Mutating a nanobody against a nuclear transport factor 2 family protein

The starting design is a 124-residue nanobody that sets all three of its binding loops against a nuclear transport factor 2 family protein from the Bacteroidota/Chlorobiota group.

Target sequence: MQIDNLKIAQQYYEGWETSNKELLNVSPELKFTSPDGNFSGAKDFFDQCWQFSGVKFQNKIFLSGGENVCVKYNFPLPDGTAKPMVEWLTVKEGTITEIQVFYDKN

Starting binder sequence: QVQLQESGGGLVQAGGSLRLSCTVSGRSLRFSVLGWFRQAAGKGREFVAAMIAFLDKTYHTDSVKGRFTISKDSAKNTMYLQMNSLKPEDTAVYYCAHIRYSDDLPDEEMALNWGQGTQVTVSS

In silico complex, binder last:
């Protein structure tokens, strides 16, 4: 089976949008970094972040190369506006091993 | 285990002000969606205000907009509700809640954890 890192990343976002953890192919040793904090391990990541499951990421654009997938999207807010974000995913052997999240806090 | 502790309620005359506090333990406030709800005697809990902490975005129900302000102190892991120009209809038990994210305004069914509540009484 040929591994497609773009498809792994696309399934990751689908998992969030459908509240289906099985589509989030993340390593048990996942490293997660963001402007507001870092998590080590998939358990910590899910404990902290799964509250956002069901969100619909707007206007996702994927760029992939090698082990890297970069995704930009707009994070929807209750007032009808959206916050632009970029995520950098590292995918090894079909498994996401690192996620770096970028957004302007101000 | 996420726990929420409210404080700052009391009796105040109409037109007065109060500040409520909600101290969070068991998770970082910065990775939380937190809200204030209130329950008047004989009624259900209704949404008052919420904060998406990591985006510094706040939302209020129409009846309190311009009078109530939600804020945070991340170092103390504490959320605040500043209540100004209080009216008798603001009388209620006020609850802090950790809530599941939605791109709609929160309702009580989205609460994951509740505080114990603090009474606010506004006299005529």
């Amino acid at each position: 089976m040929q591994i497609d890192n773009l498809k792994i990343a696309q399934q990751y976002y689908e998992g969030w949008e459908t509240s289906n953890k099985e589509l989030l192919n993340v390593s048990p040793e996942l490293k997660f970094t963001s402007p507001d904090g870092n998590f080590s391990g998939a358990k910590d990541f899910f404990d902290q972040c799964w509250q956002f499951s069901g969100v619909k990421f707007q206007n996702k654009i994927f760029l992939s190369g090698g082990e890297n997938v970069c995704v930009k999207y707009n994070f929807p807010l209750p007032d009808g506006t959206a916050k632009p974000m970029v995520e950098w995913l590292t995918v090894k052997e079909g498994t996401i091993t690192e996620i770096q999240v970028f957004y302007d806090k101000n | 285990q996420v726990q929420l502790q409210e404080s700052g309620g009391g009796l105040v005359q109409a037109g007065g002000s109060l500040r409520l506090s909600c101290t969070v333990s068991g998770r970082s406030l910065r990775f939380s969606v937190l809200g204030w709800f209130r329950q008047a005697a004989g009624k259900g809990r209704e949404f008052v205000a919420a904060m998406i902490a990591f985006l510094d975005k706040t939302y209020h129900t129409d009846s309190v907009k311009g009078r109530f302000t939600i804020s945070k102190d991340s170092a103390k892991n504490t959320m605040y509700l500043q209540m100004n120009s209080l009216k008798p209809e603001d009388t209620a038990v006020y609850y802090c809640a950790h809530i599941r994210y939605s791109d709609d305004l929160p309702d009580e069914e989205m609460a994951l954890n509740w505080g114990q509540g603090t009474q606010v009484t506004v006299s005529s």

All structures and binding effects described here are computed, not measured. Residues are numbered sequentially along each chain, without an antibody numbering scheme.

In the binder's CDR1 loop, Arg27 hydrogen-bonds to the backbone of target Gln48, Arg30 forms a salt bridge with target Asp36, Phe31 lies over target Asp36, Gly37 and Phe39, and Val33 meets target Phe52. In CDR2, Phe54 and Leu55 together cover an aromatic patch of target Phe52, Phe75 and Tyr103, while Lys57 and Tyr59 rest along target Leu77 to Asp79. In CDR3, His98 and Tyr101 hydrogen-bond to target Gln51, Tyr101 also reaches the aromatic patch, and Asp103 sits against target Pro76.

Each mutant is made from, and compared with, the template, meaning the best design so far.

1. What happens on mutating binder Arg30 to Trp in CDR1? Prediction: The modelled interaction gets weaker, and the template stays. Arginine pairs with target Asp36, although it lies near the like charge of target Lys105. Tryptophan instead lies on target Asp36 and Gly37 and hydrogen-bonds to the Asp36 backbone, while binder Phe54 loses target Phe75. The bulky, neutral ring may suit this acidic spot less well than a flexible, positive side chain.

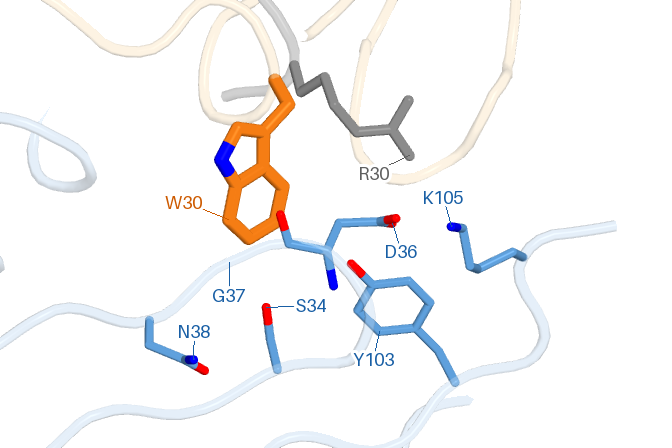
Binder Arg30 to Trp, with the old side chain gray, the new one orange, and target residues including Asp36, Gly37 and Lys105 blue. Dashes in these pictures mark polar contacts in a single prediction; the text counts only contacts that most of the models share.

2. How does the binder fare with Ile52 to Asp in CDR2 and Leu105 to Ser in CDR3? Prediction: The pair brings a large predicted loss and is dropped. Both original side chains graze target Pro78, and the isoleucine also grazes target Leu77. The mutant cannot be placed reliably, so its contacts are unknown. Polar groups may be costly beside this nonpolar stretch, but neither mutation can be blamed alone.

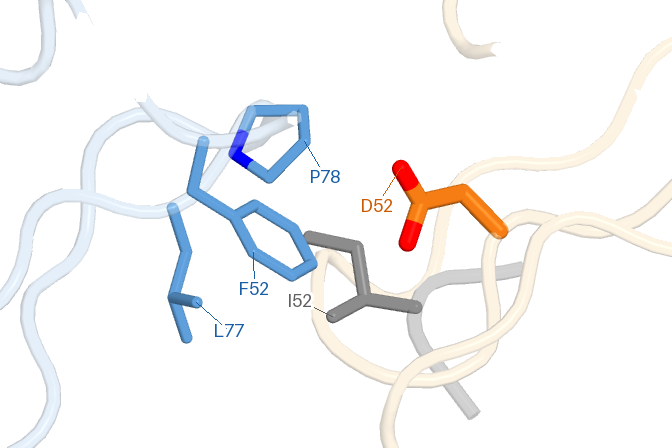
Binder Ile52 to Asp, with target Phe52, Leu77 and Pro78.

3. What follows from binder Tyr59 to Ala in CDR2 with Ser102 to Gly in CDR3? Prediction: The mutant is inferior by the score and is set aside. Tyr59 rests on target Pro78 and Asp79, and Ser102 brushes that proline, whereas neither replacement holds a contact. Binder Phe54 and Asp103 also lose target Phe75 and Pro76, respectively. Reduced packing or a looser CDR3 could be responsible.

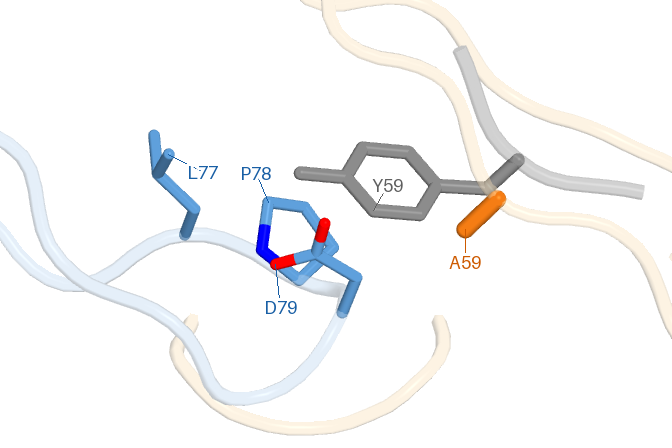
Binder Tyr59 to Ala, with target Leu77, Pro78 and Asp79.

4. What is the effect of binder Ile52 to Glu and Tyr59 to Phe, both in CDR2? Prediction: They are computed to be strongly unfavorable, so the template stands. The original residues lie along target Leu77 to Asp79, but the mutant has no dependable placement to compare. It shares an acid at binder position 52 with mutant 2, which suggests that negative charge is poorly tolerated there, though neither mutant isolates that change.

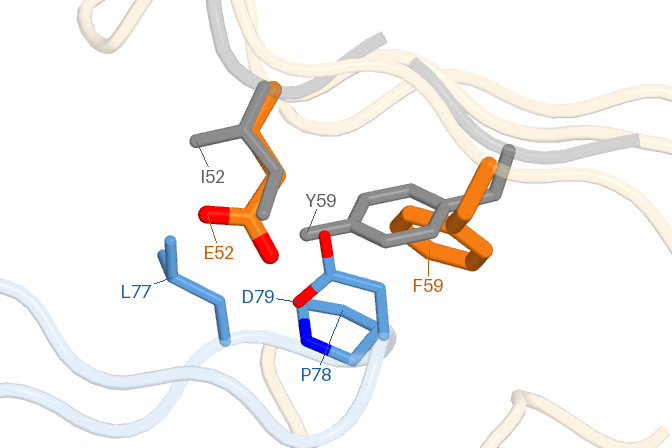
Binder Tyr59 to Phe and Ile52 to Glu, with target Leu77, Pro78 and Asp79.

5. What does binder Tyr101 to Val do in CDR3? Prediction: This is a predicted loss, and tyrosine stays. Tyrosine touches target Phe52, Val55 and Phe75 and hydrogen-bonds to the backbones of target Gln51 and Pro76. Valine keeps only the contacts with the two phenylalanines. A short, branched side chain probably cannot span this surface, and it has no hydroxyl to offer.

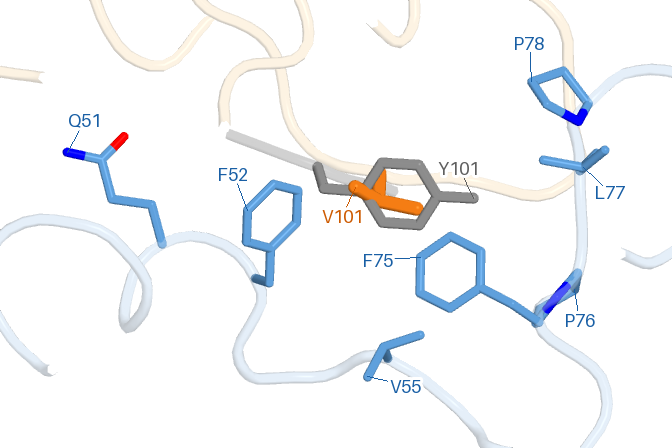
Binder Tyr101 to Val, with target Gln51, Phe52, Val55, Phe75 and Pro76.

6. How does binder Asp103 to Leu in CDR3 compare? Prediction: The modelled interaction gets stronger, and this mutant becomes the template. Aspartate meets only target Pro76, whereas leucine also reaches target Val55 and Leu77. Covering these nonpolar residues with hydrocarbon likely avoids the cost of stripping water from a charge. That appears to outweigh binder Phe54 losing target Phe75 and binder Tyr59 losing target Asp79.

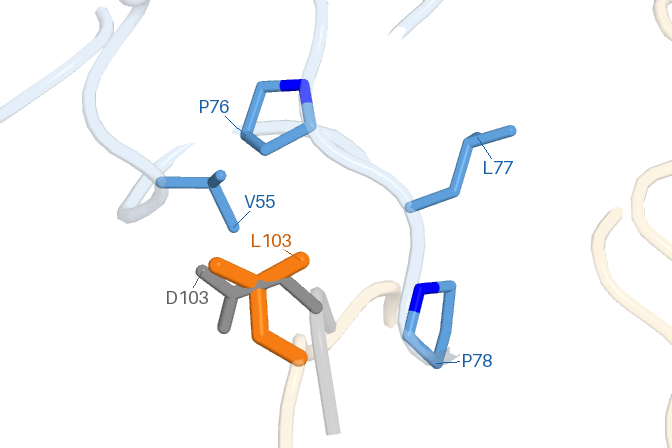
Binder Asp103 to Leu, with target Val55, Pro76, Leu77 and Pro78.

7. What comes of binder Arg30 to Lys in CDR1? Prediction: The mutation is computed to be about neutral and is not kept. Arginine lies against target Asp36 and forms a salt bridge with it, while lysine only skims it. Lysine also avoids the close approach to target Lys105, so lost attraction and relieved repulsion may cancel, or the bridge may simply be worth little.

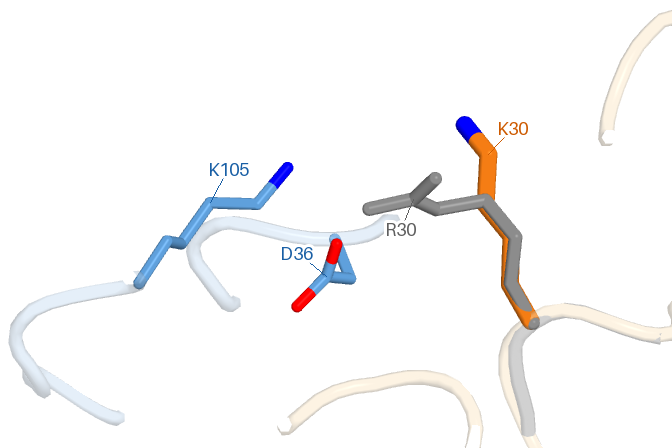
Binder Arg30 to Lys, with target Asp36 and Lys105.

8. What comes of binder Arg100 to Lys in CDR3? Prediction: It gives a predicted gain and joins Leu103 in the template. Arginine hardly reaches target Gln51, but lysine settles against it and hydrogen-bonds to the backbones of target Gln51 and Ser53. Its compact amino group may fit among these carbonyls better than arginine's broad tip. Binder Lys57 also gains a salt bridge with target Asp79, which could contribute.

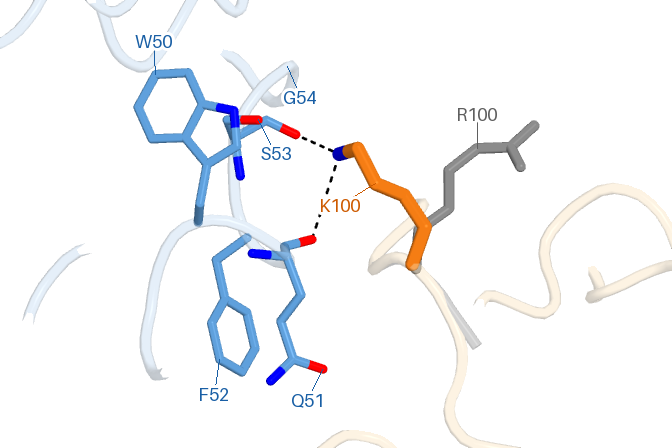
Binder Arg100 to Lys, with target Gln51, Phe52 and Ser53.

9. How do binder Leu55 to Phe and Lys57 to Arg act together in CDR2? Prediction: The mutant is about level by the score, and the template stays. Leucine touches target Lys83, and phenylalanine adds target Phe75 and Leu77. Arginine keeps lysine's contacts with target Leu77 and Asp79 and hydrogen-bonds to target Thr81, but nears the positive target Lys83. That repulsion, and a lost bond from binder Lys100 to target Gln51, may offset the additions.

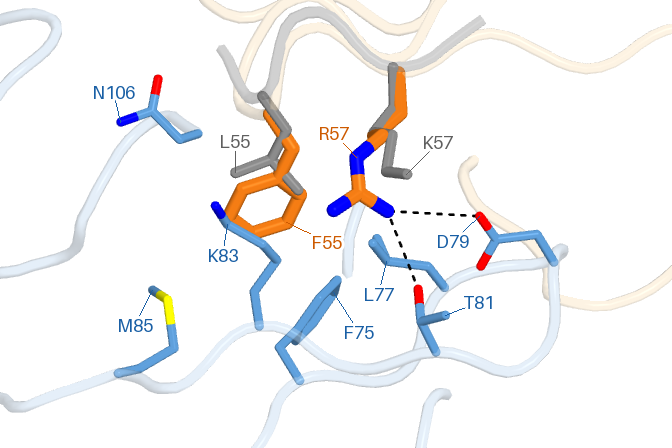
Binder Leu55 to Phe and Lys57 to Arg, with target Phe75, Leu77, Asp79, Thr81 and Lys83.

10. What does binder Arg30 to Lys do now that the template carries Lys100? Prediction: The modelled interaction is essentially unchanged, and arginine remains. In this template Arg30 makes only glancing contact with target Asp36, and lysine does the same. Exchanging one loosely engaged positive side chain for another seems to matter little.

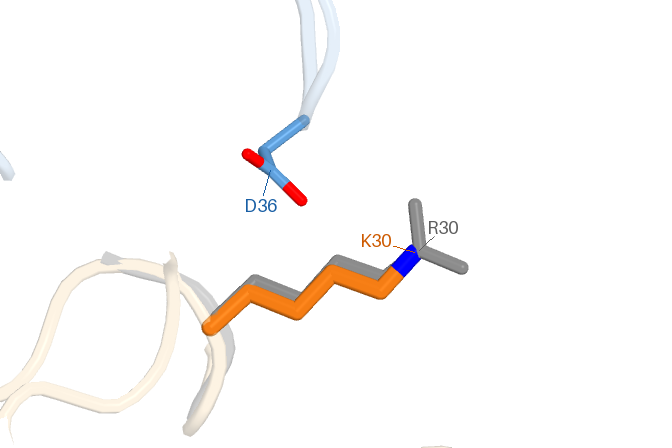
Binder Arg30 to Lys, with target Asp36.

11. What results from binder Lys57 to Tyr in CDR2 with Tyr101 to Arg in CDR3? Prediction: The mutant is far inferior by the score and is discarded. Tyr57 trades the salt bridge with target Asp79 for hydrogen bonds and wider packing. Arg101 still touches target Phe52 and Val55, but loses target Phe75 and Pro78 and the bonds to target Gln51 and Pro76. Binder Arg27, Val33 and Lys100 lose hydrogen bonds too. Given mutant 5, removing Tyr101 is the likelier cause, though Tyr57 is not tested alone.

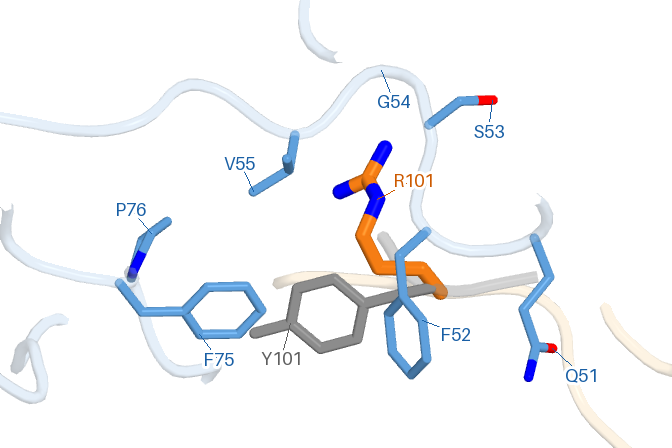
Binder Tyr101 to Arg, with target Gln51, Phe52, Val55, Phe75 and Pro76.

12. How does binder Leu55 to Phe fare by itself? Prediction: There is no clear predicted gain or loss, so leucine stays. Where leucine meets target Lys83, the ring also reaches target Phe75, Leu77, Met85 and Tyr103. However, binder Val33 and Lys100 lose their hydrogen bonds to target Gln51. Extra packing in CDR2 may come at the expense of the other loops' fit.

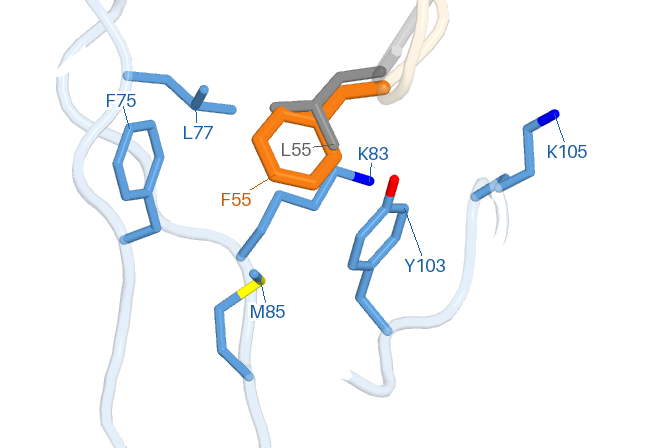
Binder Leu55 to Phe, with target Phe75, Leu77, Lys83, Met85 and Tyr103.

13. What happens with binder Phe54 to Asn and Tyr59 to Asn in CDR2? Prediction: The pair is computed to be roughly neutral and is not carried forward. Asn54 keeps target Asp36 but gives up target Phe52 and Tyr103, and Asn59 only brushes target Pro78, on which tyrosine rests. Binder Phe31 picks up target Gln48 and Phe52, perhaps compensating, but the contacts do not fully explain why removing both rings costs so little.

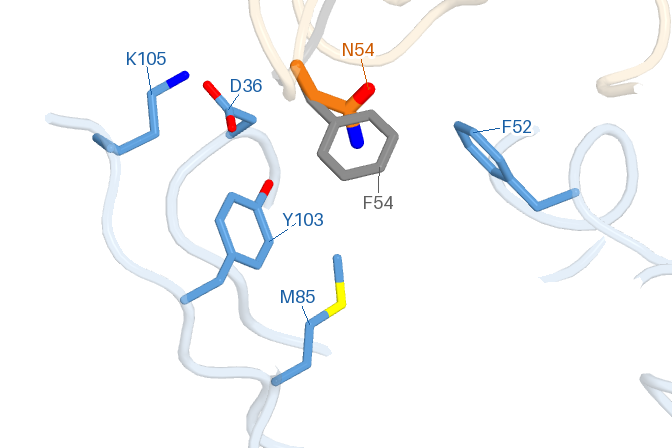
Binder Phe54 to Asn, with target Asp36, Phe52 and Tyr103.

14. What is the effect of binder Ser32 to Ala in CDR1 with Pro106 to Ser in CDR3? Prediction: The pair is computed to be favorable, and both mutations enter the template. Binder position 32 grazes target Gln51 before and after, and position 106 has no lasting contact in either form. Elsewhere, binder Ile52 gains target Phe52, binder Asp56 forms a salt bridge with target Lys105, and binder Tyr59 regains target Asp79, while binder Lys57 loses its contacts. The effect is probably indirect, through loop shape, and cannot be assigned to either mutation.

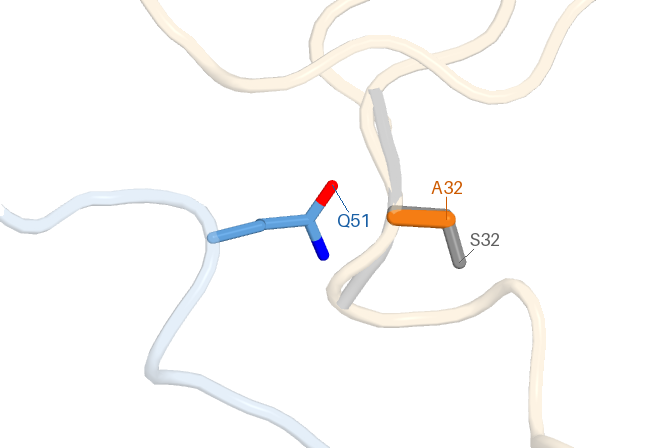
Binder Ser32 to Ala, with target Gln51.

15. What does binder Ser102 to Tyr do in CDR3? Prediction: The modelled interaction gets weaker, and serine is retained. Serine lightly touches target Val55 and Pro78, while tyrosine finds no stable partner. Binder Ile52 gains target Pro78, so the contacts offer little explanation. A large ring may disturb the loop between binder Tyr101 and Leu103.

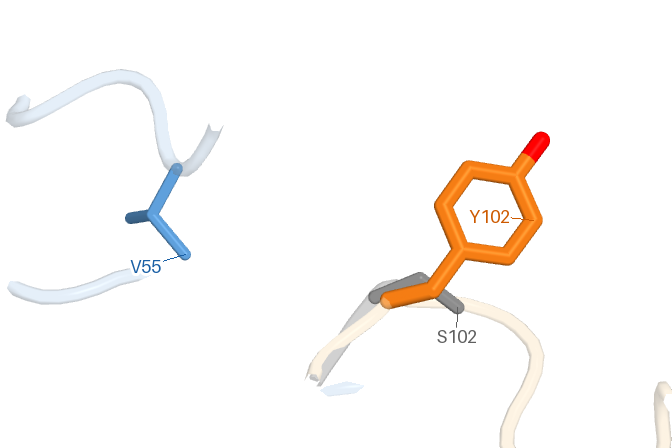
Binder Ser102 to Tyr, with target Val55.

16. How does binder Ile99 to Leu in CDR3 compare? Prediction: By the score it roughly matches the template, which stays. Either side chain scarcely reaches target Gln51, although the mutant loses the contact between binder Ile52 and target Phe52. Two similar nonpolar residues appear interchangeable where so little of the target is involved.

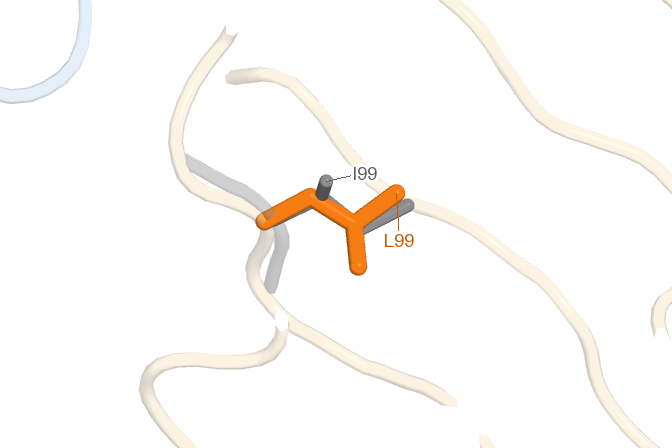
Binder Ile99 to Leu, with no target residue near enough to be drawn.

The best design overall is mutant 14, which carries Ser32 to Ala, Arg100 to Lys, Asp103 to Leu and Pro106 to Ser. It shows a large predicted gain over the start, and its interface is modelled with confidence.

Final binder sequence: QVQLQESGGGLVQAGGSLRLSCTVSGRSLRFAVLGWFRQAAGKGREFVAAMIAFLDKTYHTDSVKGRFTISKDSAKNTMYLQMNSLKPEDTAVYYCAHIKYSLDLSDEEMALNWGQGTQVTVSS

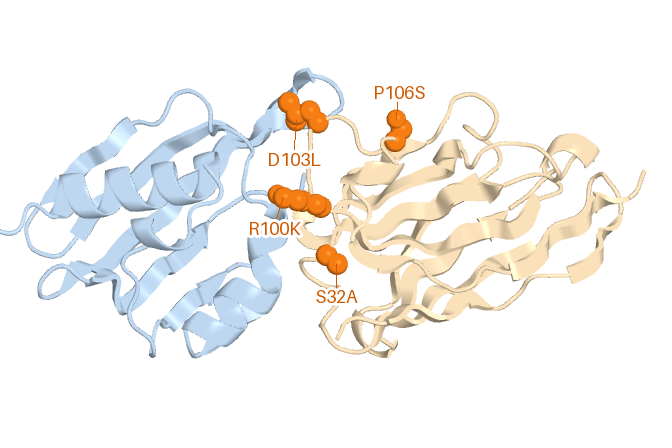
The whole final complex, with the target pale blue, the binder pale orange, and side chains that differ from the start as orange spheres.

The predictions favor a binder that covers the target's nonpolar surface at Phe52, Val55 and Phe75 to Pro78 while hydrogen-bonding around target Gln51 and Ser53. The clearest preferences lie in the binder's CDR3: tyrosine at 101 to combine packing with hydrogen bonds, nonpolar leucine at 103 against target Pro76 and Leu77, and lysine at 100 to bond with target Ser53. Binder Arg27, Phe31, Val33 and His98 support the modelled interface, though no mutant tests them. Binder Ala32 and Ser106 are favored as a pair.

In the binder, the predictions argue against valine at 101, tryptophan at 30 and tyrosine at 102. Arginine at 101 and acids at 52 also look unfavorable, on evidence from paired mutations only. Binder positions 54, 55, 57 and 59 accept some changes with little predicted effect, so added contacts there need not mean stronger predicted binding.